The starting design was a 116-residue nanobody (VHH) set against a largely helical surface of a HAD family phosphatase from Chloroflexota.

Target sequence: MIKAIIFDFGGVLLRTQNRQGRRKWEEKLGLEEWESEVFVFGSEMGTKAQMGEITNQRLWEWIGQRFSLSPQELTEFQHDFWAGDVLDSTLIDYIRSLKKYYQIAMISNASDSLRQNLKDRHHIADVFDLIVCSAEEQIMKPHKEIFLRTMERLGCGPAEAVFVDDSEPNIQAARKLGMVTVHFRPSTDVPSEFMKLGINGGKR

Starting nanobody: QLQLVESGGGLVQAGGSLRLSCTASGSTWLMGWFRQGPGKEREFVAYISSDNGRTYYADSVKGRFTISRDNAKNTLYLQMNSLKSEDTAVYYCAARETTGSKPLVWGKGTRVTVSS

The two are predicted to dock like this:
Amino acid sequence: MIKAIIFDFGGVLLRTQNRQGRRKWEEKLGLEEWESEVFVFGSEMGTKAQMGEITNQRLWEWIGQRFSLSPQELTEFQHDFWAGDVLDSTLIDYIRSLKKYYQIAMISNASDSLRQNLKDRHHIADVFDLIVCSAEEQIMKPHKEIFLRTMERLGCGPAEAVFVDDSEPNIQAARKLGMVTVHFRPSTDVPSEFMKLGINGGKR
Amino acid sequence: QLQLVESGGGLVQAGGSLRLSCTASGSTWLMGWFRQGPGKEREFVAYISSDNGRTYYADSVKGRFTISRDNAKNTLYLQMNSLKSEDTAVYYCAARETTGSKPLVWGKGTRVTVSS
């Protein structure tokens, strides 16, 4: 019997709808299309931020230094980088309907800024009974320990938890632990997938 | 000077598979694939970072294409499955030798034609 539902954030609940702000800066900084995401998330410093070895502030200071940006330019770049990300409000509303019957959690590979952003930028911190951030845990998905810690804190076993993520390696890691999984794509109808798993907002 | 040589292109039926390779003449920090279809601008396909192996895919190929690399051979791969006619393009390998260097180094491209 499912007791807990665990969501990824980026690529599931928050998705990039347009890249105009990122493309503007890629052109300005001499980066190719998509290179800004690779630089921010896939670089050594991006990895350190997601592991909690440096702060989000330190990551962006390093970016500013690397490209010789003024403080004003760096603030603008940071704003523009995130400007095309849009919360899936319909999915969030559905998840709120599930809270009466299920524990709702998040596991996100993110910097130390995640909690503040969920509260102040996205206004959805209250949706989650538990938020697990890689920077705070010093462990990233797909490492098994982040899943195990999450289930321990939720008081559930793997077969009692559904994990929703758009990343194949994360899904495979959760599956190896015996968790129920939904490999998310933007076309995924989450209520329909959950119905197949016996999850519904009018649980009986 | 870093040189990139692509191979593996060809003619394939829709629904089929191809594997592209790109061999670099030296060490690379970042490697990726771009493509240019008939009458279109060059577009991003996939990247892989050497630092943490993190991969990025364009939405049009996510779930069908897999990027990987063999660091010992300085070789980048693109496994393309469930090919569609819109995947018809010249595929270009691109790479950087070090972080932050400009510009990217480009291969000459390899042609992929998907027949319906």

Numbering runs sequentially along each chain and follows no antibody scheme. All structures and changes in binding were computed, and none was confirmed by measurement.

The binder's Leu30, Tyr47 and Tyr56 gathered around target Val38, while its Arg96 formed a salt bridge with target Glu35. Binder Ser49 and Asp51 hydrogen-bonded to the target backbone at Gly42 and Glu44, and binder Trp29 lay against target Ser43. Binder Phe34, Leu104 and Trp106 met target Glu32. Each round mutated the template, meaning the best binder so far, and was judged against it.

## Round 1: p.Gly100Trp

Binder Gly100 only grazed target Phe39 and Arg66. The mutation was predicted to be strongly affinity-reducing. No reliable pose emerged, so contacts could not explain the loss. In this template, the loop may have been poorly arranged to take a large ring.

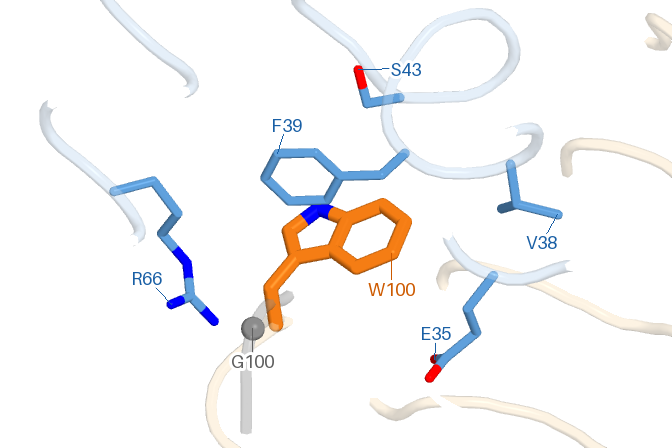
Binder p.Gly100Trp near target Phe39 and Arg66, with the old side chain in gray, the new in orange and target residues in blue. Only one of the repeated predictions is pictured each time, with dashes for its possible hydrogen bonds; only those that persist from model to model count as bonds in the text.

## Round 2: p.Asp51Asn + p.Asn52Gly

Binder Asp51 bonded to the backbone of target Glu44, and binder Asn52 touched target Gly42 and bonded to Thr47. Under these mutations, predicted affinity went down. The variant could not be placed with confidence. Disruption of those hydrogen bonds was a plausible cause.

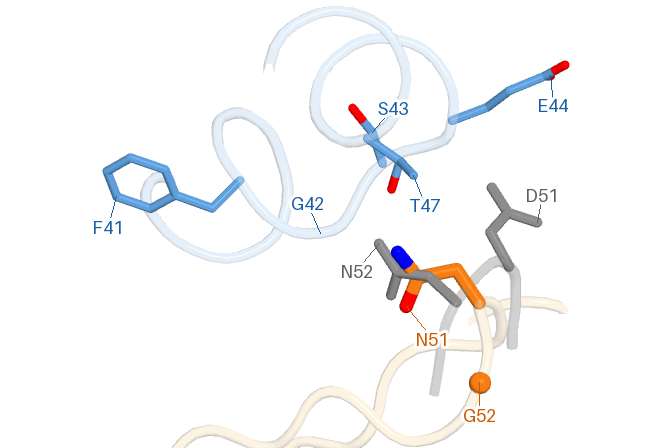
Binder p.Asp51Asn + p.Asn52Gly, laid onto the template's pose, near target Gly42, Glu44 and Thr47.

## Round 3: p.Tyr47Phe + p.Arg96Phe

Binder Tyr47 rested on target Trp34, Glu35 and Val38, and binder Arg96 paired with the same glutamate. The mutations strongly disfavored binding in the model, leaving the pose uncertain. Phenylalanine supplies neither a hydroxyl nor a charge, so target Glu35 probably lacked a polar partner.

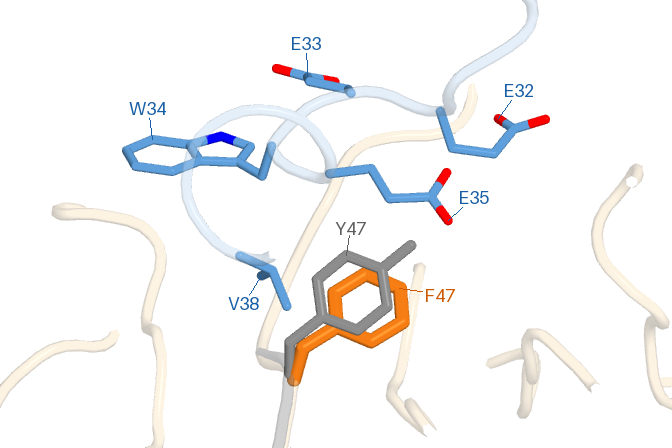
Binder p.Tyr47Phe, laid onto the template's pose, near target Trp34, Glu35 and Val38.

## Round 4: p.Arg96His

This time the binder's salt-bridge partner for target Glu35 was changed alone. With histidine in place, predicted binding fell sharply, and no dependable pose was found. Being shorter than arginine and mostly uncharged, histidine probably could not sustain the bridge.

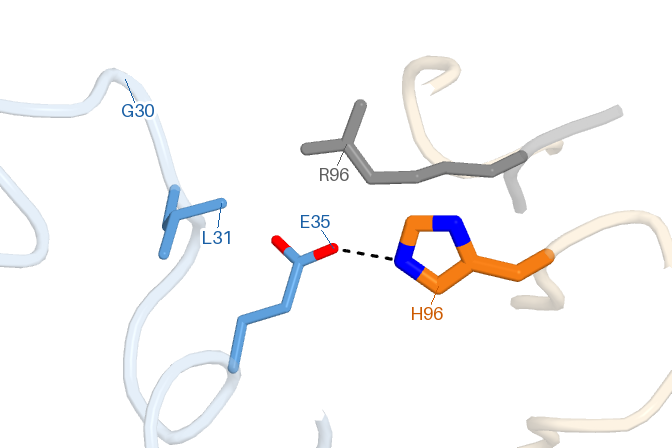
Binder p.Arg96His near target Leu31 and Glu35.

## Round 5: p.Pro103His + p.Leu104Pro

Binder Pro103 had no consistent target contact, while binder Leu104 leaned on target Glu32. After these mutations, the binder was predicted to bind far tighter, and it became the template.

Binder His103 found no steady partner, and Pro104 only brushed target Glu32. The gains lay elsewhere: binder Trp29 bonded to the backbone of target Gly42, binder Tyr47 bonded to target Glu35, and binder Arg96 met target Phe39. Binder Tyr56 lost its bond to the backbone of target Glu37. Moving the proline may have reshaped the loop and seated the binder better, though neither mutation was tested alone.

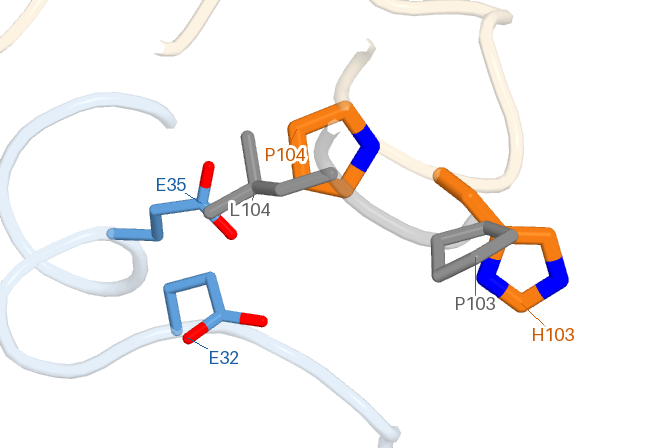
Binder p.Pro103His + p.Leu104Pro near target Glu32 and Glu35.

## Round 6: p.Asp51Asn + p.Asn52Gly

In the new template, binder Asp51 engaged target Ser43 and Glu44, and binder Asn52 bonded to target Thr47 and the Phe41 backbone. So mutated, the binder was expected to bind much less strongly. Its Asn51 barely reached target Thr47 and Met140, and its Gly52 skimmed target Pro169. Binder Trp29 and Ser49 both lost their bonds to target Gly42, suggesting that the original pair held neighboring contacts in register.

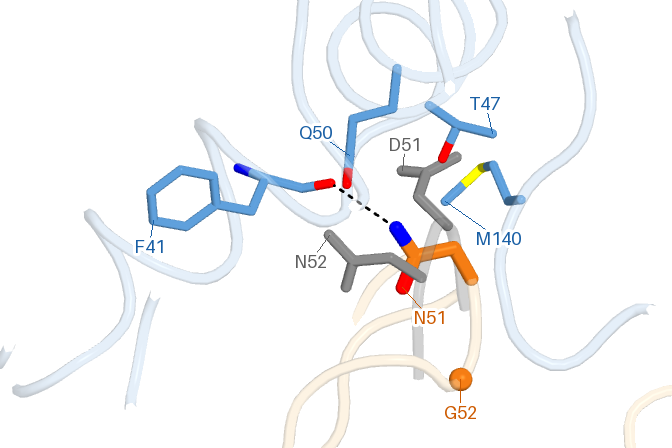
Binder p.Asp51Asn + p.Asn52Gly near target Phe41, Thr47 and Met140, with the template laid onto the new pose.

## Round 7: p.Arg54His + p.Thr99Arg

Binder Arg54 lay on target Phe41, while binder Thr99 touched target Trp62 and bonded through its backbone to target Arg66. The pair was computed to be strongly affinity-reducing and gave no trustworthy pose. Arginine may have crowded the threonine's site, but the two effects could not be separated.

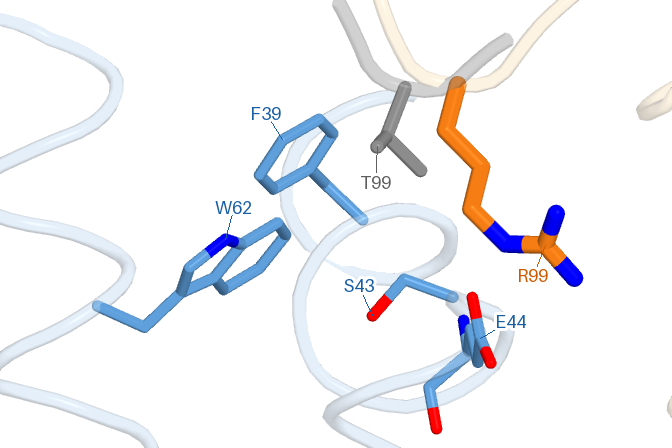
Binder p.Thr99Arg near target Phe39, Ser43 and Trp62.

## Round 8: p.Asn52Asp + p.Arg96Asp

Binder Asn52 bonded to target Phe41 and Thr47, and binder Arg96 engaged target Glu35 and Phe39, close to the like charge of target Arg66. Under these mutations, modelled affinity went down steeply, with the pose unresolved. An aspartate in place of the arginine would probably repel target Glu35.

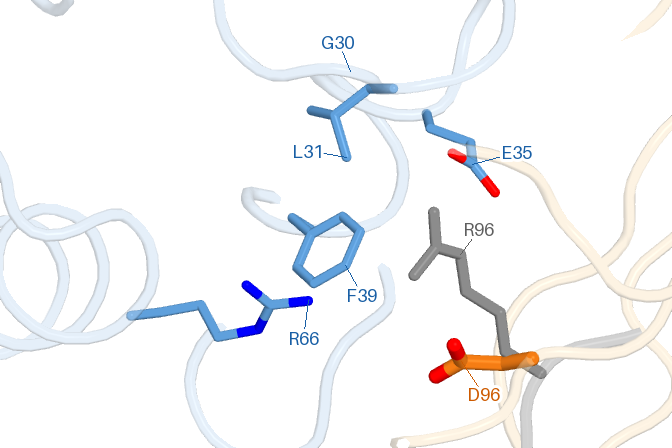
Binder p.Arg96Asp, laid onto the template's pose, near target Glu35, Phe39 and Arg66.

## Round 9: p.Arg54Gly + p.Lys102Asp

Binder Arg54 contacted target Phe41, whereas binder Lys102 scarcely met target Arg66. The mutations heavily disfavored predicted binding, and no clear pose remained. Removing two positive charges and adding a negative one may have suited this glutamate-rich surface poorly.

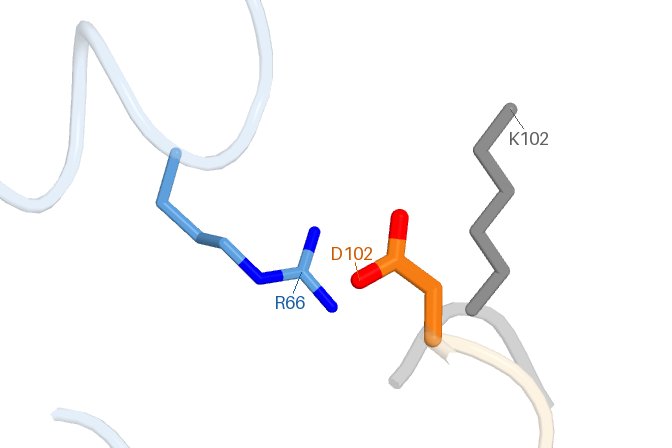
Binder p.Lys102Asp, laid onto the template's pose, near target Arg66.

## Round 10: p.Lys102Tyr

Binder Lys102, with its marginal contact to target Arg66, was now replaced alone. With tyrosine in place, computed binding fell greatly, and the binder's placement was uncertain. The contacts did not explain this; lysine may have contributed through charge or loop shape.

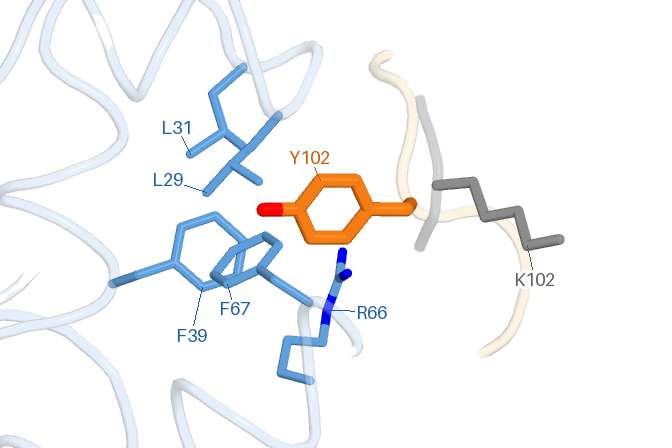
Binder p.Lys102Tyr, laid onto the template's pose, near target Leu31, Arg66 and Phe67.

## Round 11: p.Arg54Tyr + p.Gly100Tyr

Binder Arg54 rested on target Phe41, and binder Gly100 grazed target Arg66. After these mutations, the binder was predicted to bind about as before, and the template was kept. Binder Tyr54 covered target Val38, Phe41 and Gly42, while binder Tyr100 bonded to target Trp62 and lay against Arg66. These gains were perhaps offset as binder Tyr56 lost its packing with target Glu37 and Val38, and binder Phe44 with target Glu33.

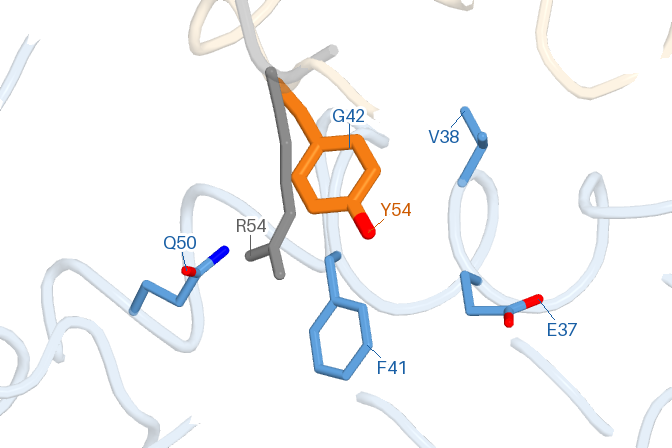
Binder p.Arg54Tyr near target Val38, Phe41 and Gly42.

## Round 12: p.Arg54Ser + p.Gly100Trp

The same two binder residues, facing target Phe41 and Arg66, were changed again. So mutated, the binder was expected to bind more strongly, and it became the template. Its Ser54 hardly touched target Gly42, while its Trp100 lay against target Arg66. Binder Asn52 gained packing with target Thr47, and binder Thr99 with target Ser43. Since the same tryptophan had fared badly in round 1, its effect apparently depended on the altered loop, the serine or both.

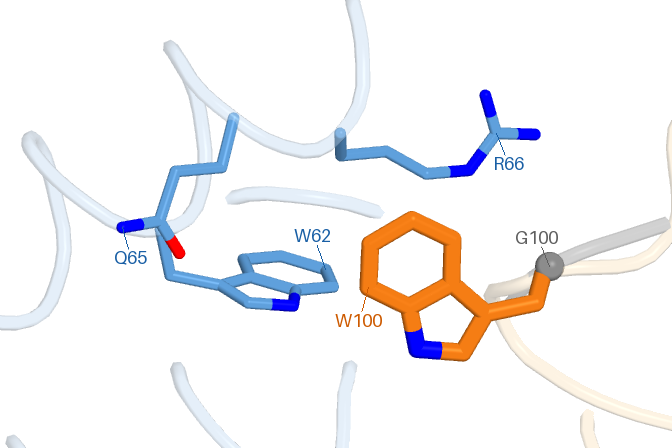
Binder p.Gly100Trp near target Trp62, Gln65 and Arg66.

## Round 13: p.Trp29Gln

Binder Trp29 spanned target Val38, Phe39, Gly42 and Ser43 and bonded to the glycine's backbone. The mutation was predicted to be strongly affinity-reducing, with no credible pose. Glutamine can donate a hydrogen bond, but probably could not replace the broad nonpolar face of the indole.

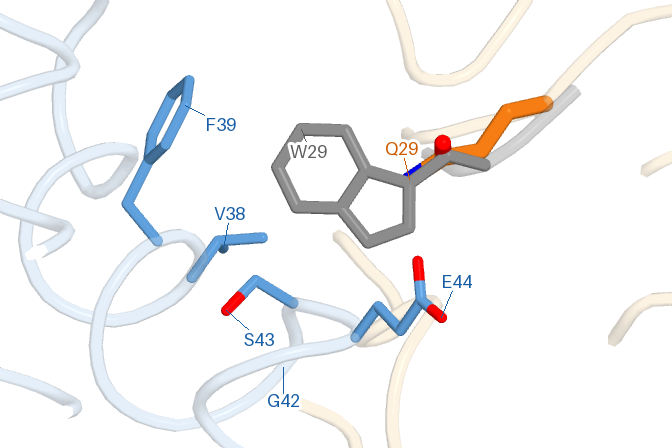
Binder p.Trp29Gln, laid onto the template's pose, near target Val38, Phe39 and Gly42.

## Round 14: p.Ser49Asp

Binder Ser49 sat against target Gly42 and bonded to its backbone. Under this mutation, predicted affinity went down markedly. The aspartate still touched the glycine, but the bond disappeared and the pose shifted. A carboxylate cannot donate a hydrogen bond as a hydroxyl does, which likely mattered beside exposed backbone.

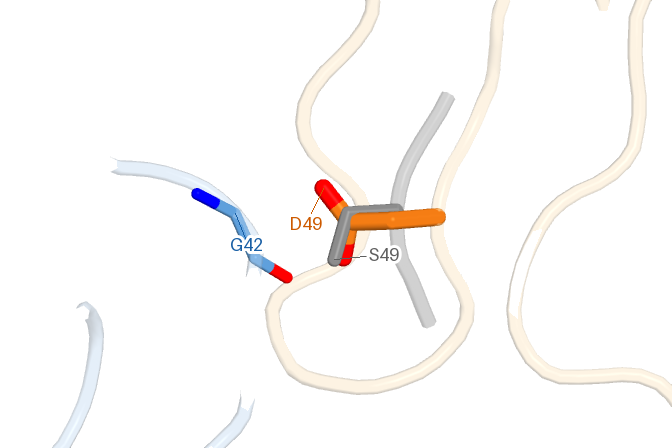
Binder p.Ser49Asp near target Gly42.

## Round 15: p.Tyr56Met + p.Arg96Met

Binder Tyr56 contacted target Trp34, Glu37 and Val38 and bonded to the Gly42 backbone, while binder Arg96 bridged to target Glu35. The two methionines strongly disfavored binding in the model, and no pose was secure. Neither could be expected to restore the polar bond it replaced.

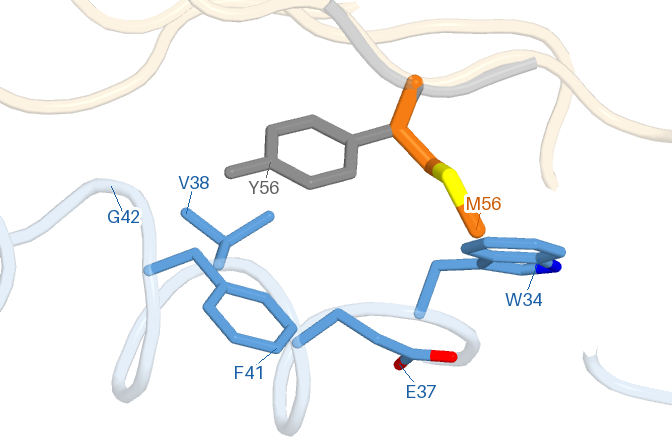
Binder p.Tyr56Met, laid onto the template's pose, near target Trp34, Glu37 and Val38.

## Round 16: p.Leu30Ile + p.Arg96Lys

Binder Leu30 touched target Val38, and binder Arg96 engaged target Glu35 and Phe39. With both mutations in place, predicted binding fell. Isoleucine kept the valine contact and lysine kept the salt bridge, but the lysine missed target Phe39, and binder Tyr47 lost its bond to target Glu35. Arginine's shape may therefore have mattered alongside its charge, although the isoleucine could also have contributed.

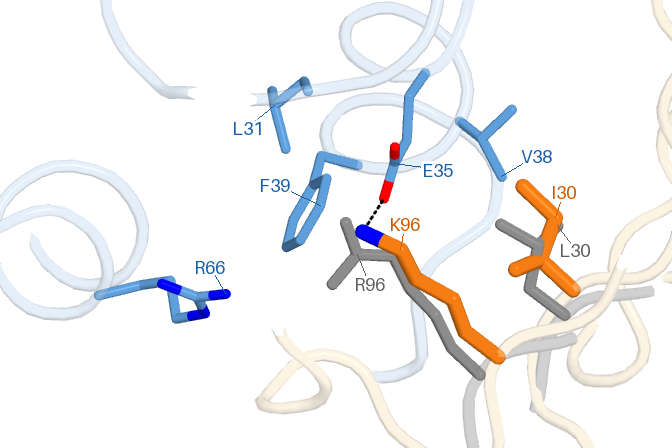
Binder p.Leu30Ile + p.Arg96Lys near target Glu35, Val38 and Phe39.

## Round 17: p.Trp100Arg

Binder Trp100 lay against target Arg66. After this mutation, the binder was predicted to bind tighter, and it became the template. Binder Arg100 made only glancing contact with target Arg66, while binder Pro104 settled onto target Glu32. Local contacts explained little, but the added positive charge may have complemented the acidic site.

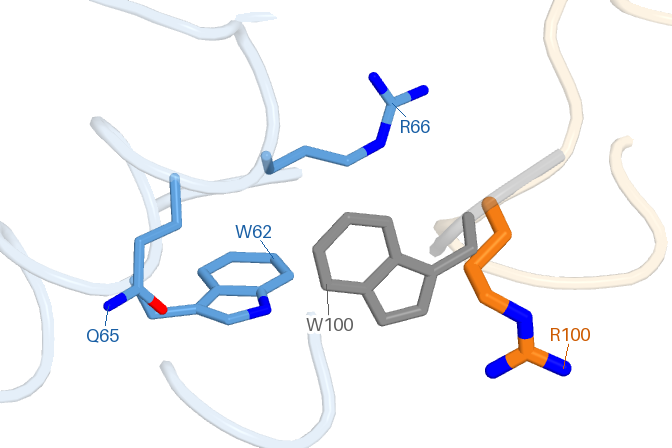
Binder p.Trp100Arg near target Trp62, Gln65 and Arg66.

## Round 18: p.Ser54Gln + p.Tyr56Gln

Binder Ser54 grazed target Gly42, while binder Tyr56 covered target Glu37, Val38 and Phe41 and bonded to the Gly42 backbone. So mutated, the binder was expected to bind far less strongly. Its Gln54 touched target Phe41 and bonded to Gly42, but its Gln56 met only target Trp34. The new bond probably could not compensate for the lost aromatic packing.

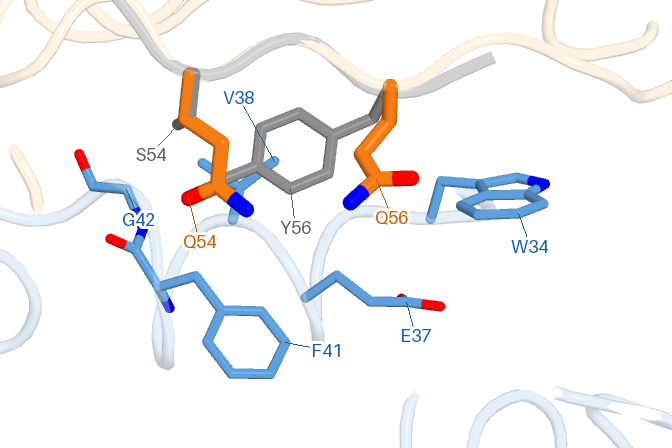
Binder p.Ser54Gln + p.Tyr56Gln near target Trp34, Val38, Phe41 and Gly42.

## The resulting interface

The best design came from round 17. Relative to the start, it carried p.Arg54Ser + p.Gly100Arg + p.Pro103His + p.Leu104Pro and was predicted to bind far better, with a confidently modelled interface.

Final nanobody: QLQLVESGGGLVQAGGSLRLSCTASGSTWLMGWFRQGPGKEREFVAYISSDNGSTYYADSVKGRFTISRDNAKNTLYLQMNSLKSEDTAVYYCAARETTRSKHPVWGKGTRVTVSS

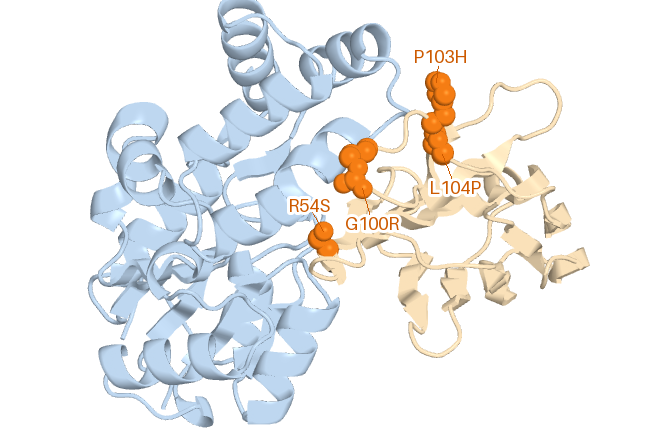
The final complex, with the target in pale blue, the binder in pale orange and side chains differing from the start as orange spheres.

The predictions favored a binder that covered the target helix around Val38 with aromatic side chains at positions 29, 47 and 56, each also making a hydrogen bond. They favored arginine at binder position 96, opposite target Glu35, and the binder's small polar Ser49, Asp51 and Asn52 along the target backbone from Phe41 to Glu44. Support was most direct for binder Trp29, Ser49 and Arg96, each of which was mutated alone.

The predicted gains arose around this core, from binder His103 with Pro104, Ser54 with Trp100, and then Arg100. The changes to avoid were those that removed core rings or hydrogen-bond donors, introduced acidic residues toward this acidic surface, or replaced binder Arg96 or Lys102, the latter despite its slight contact with the target.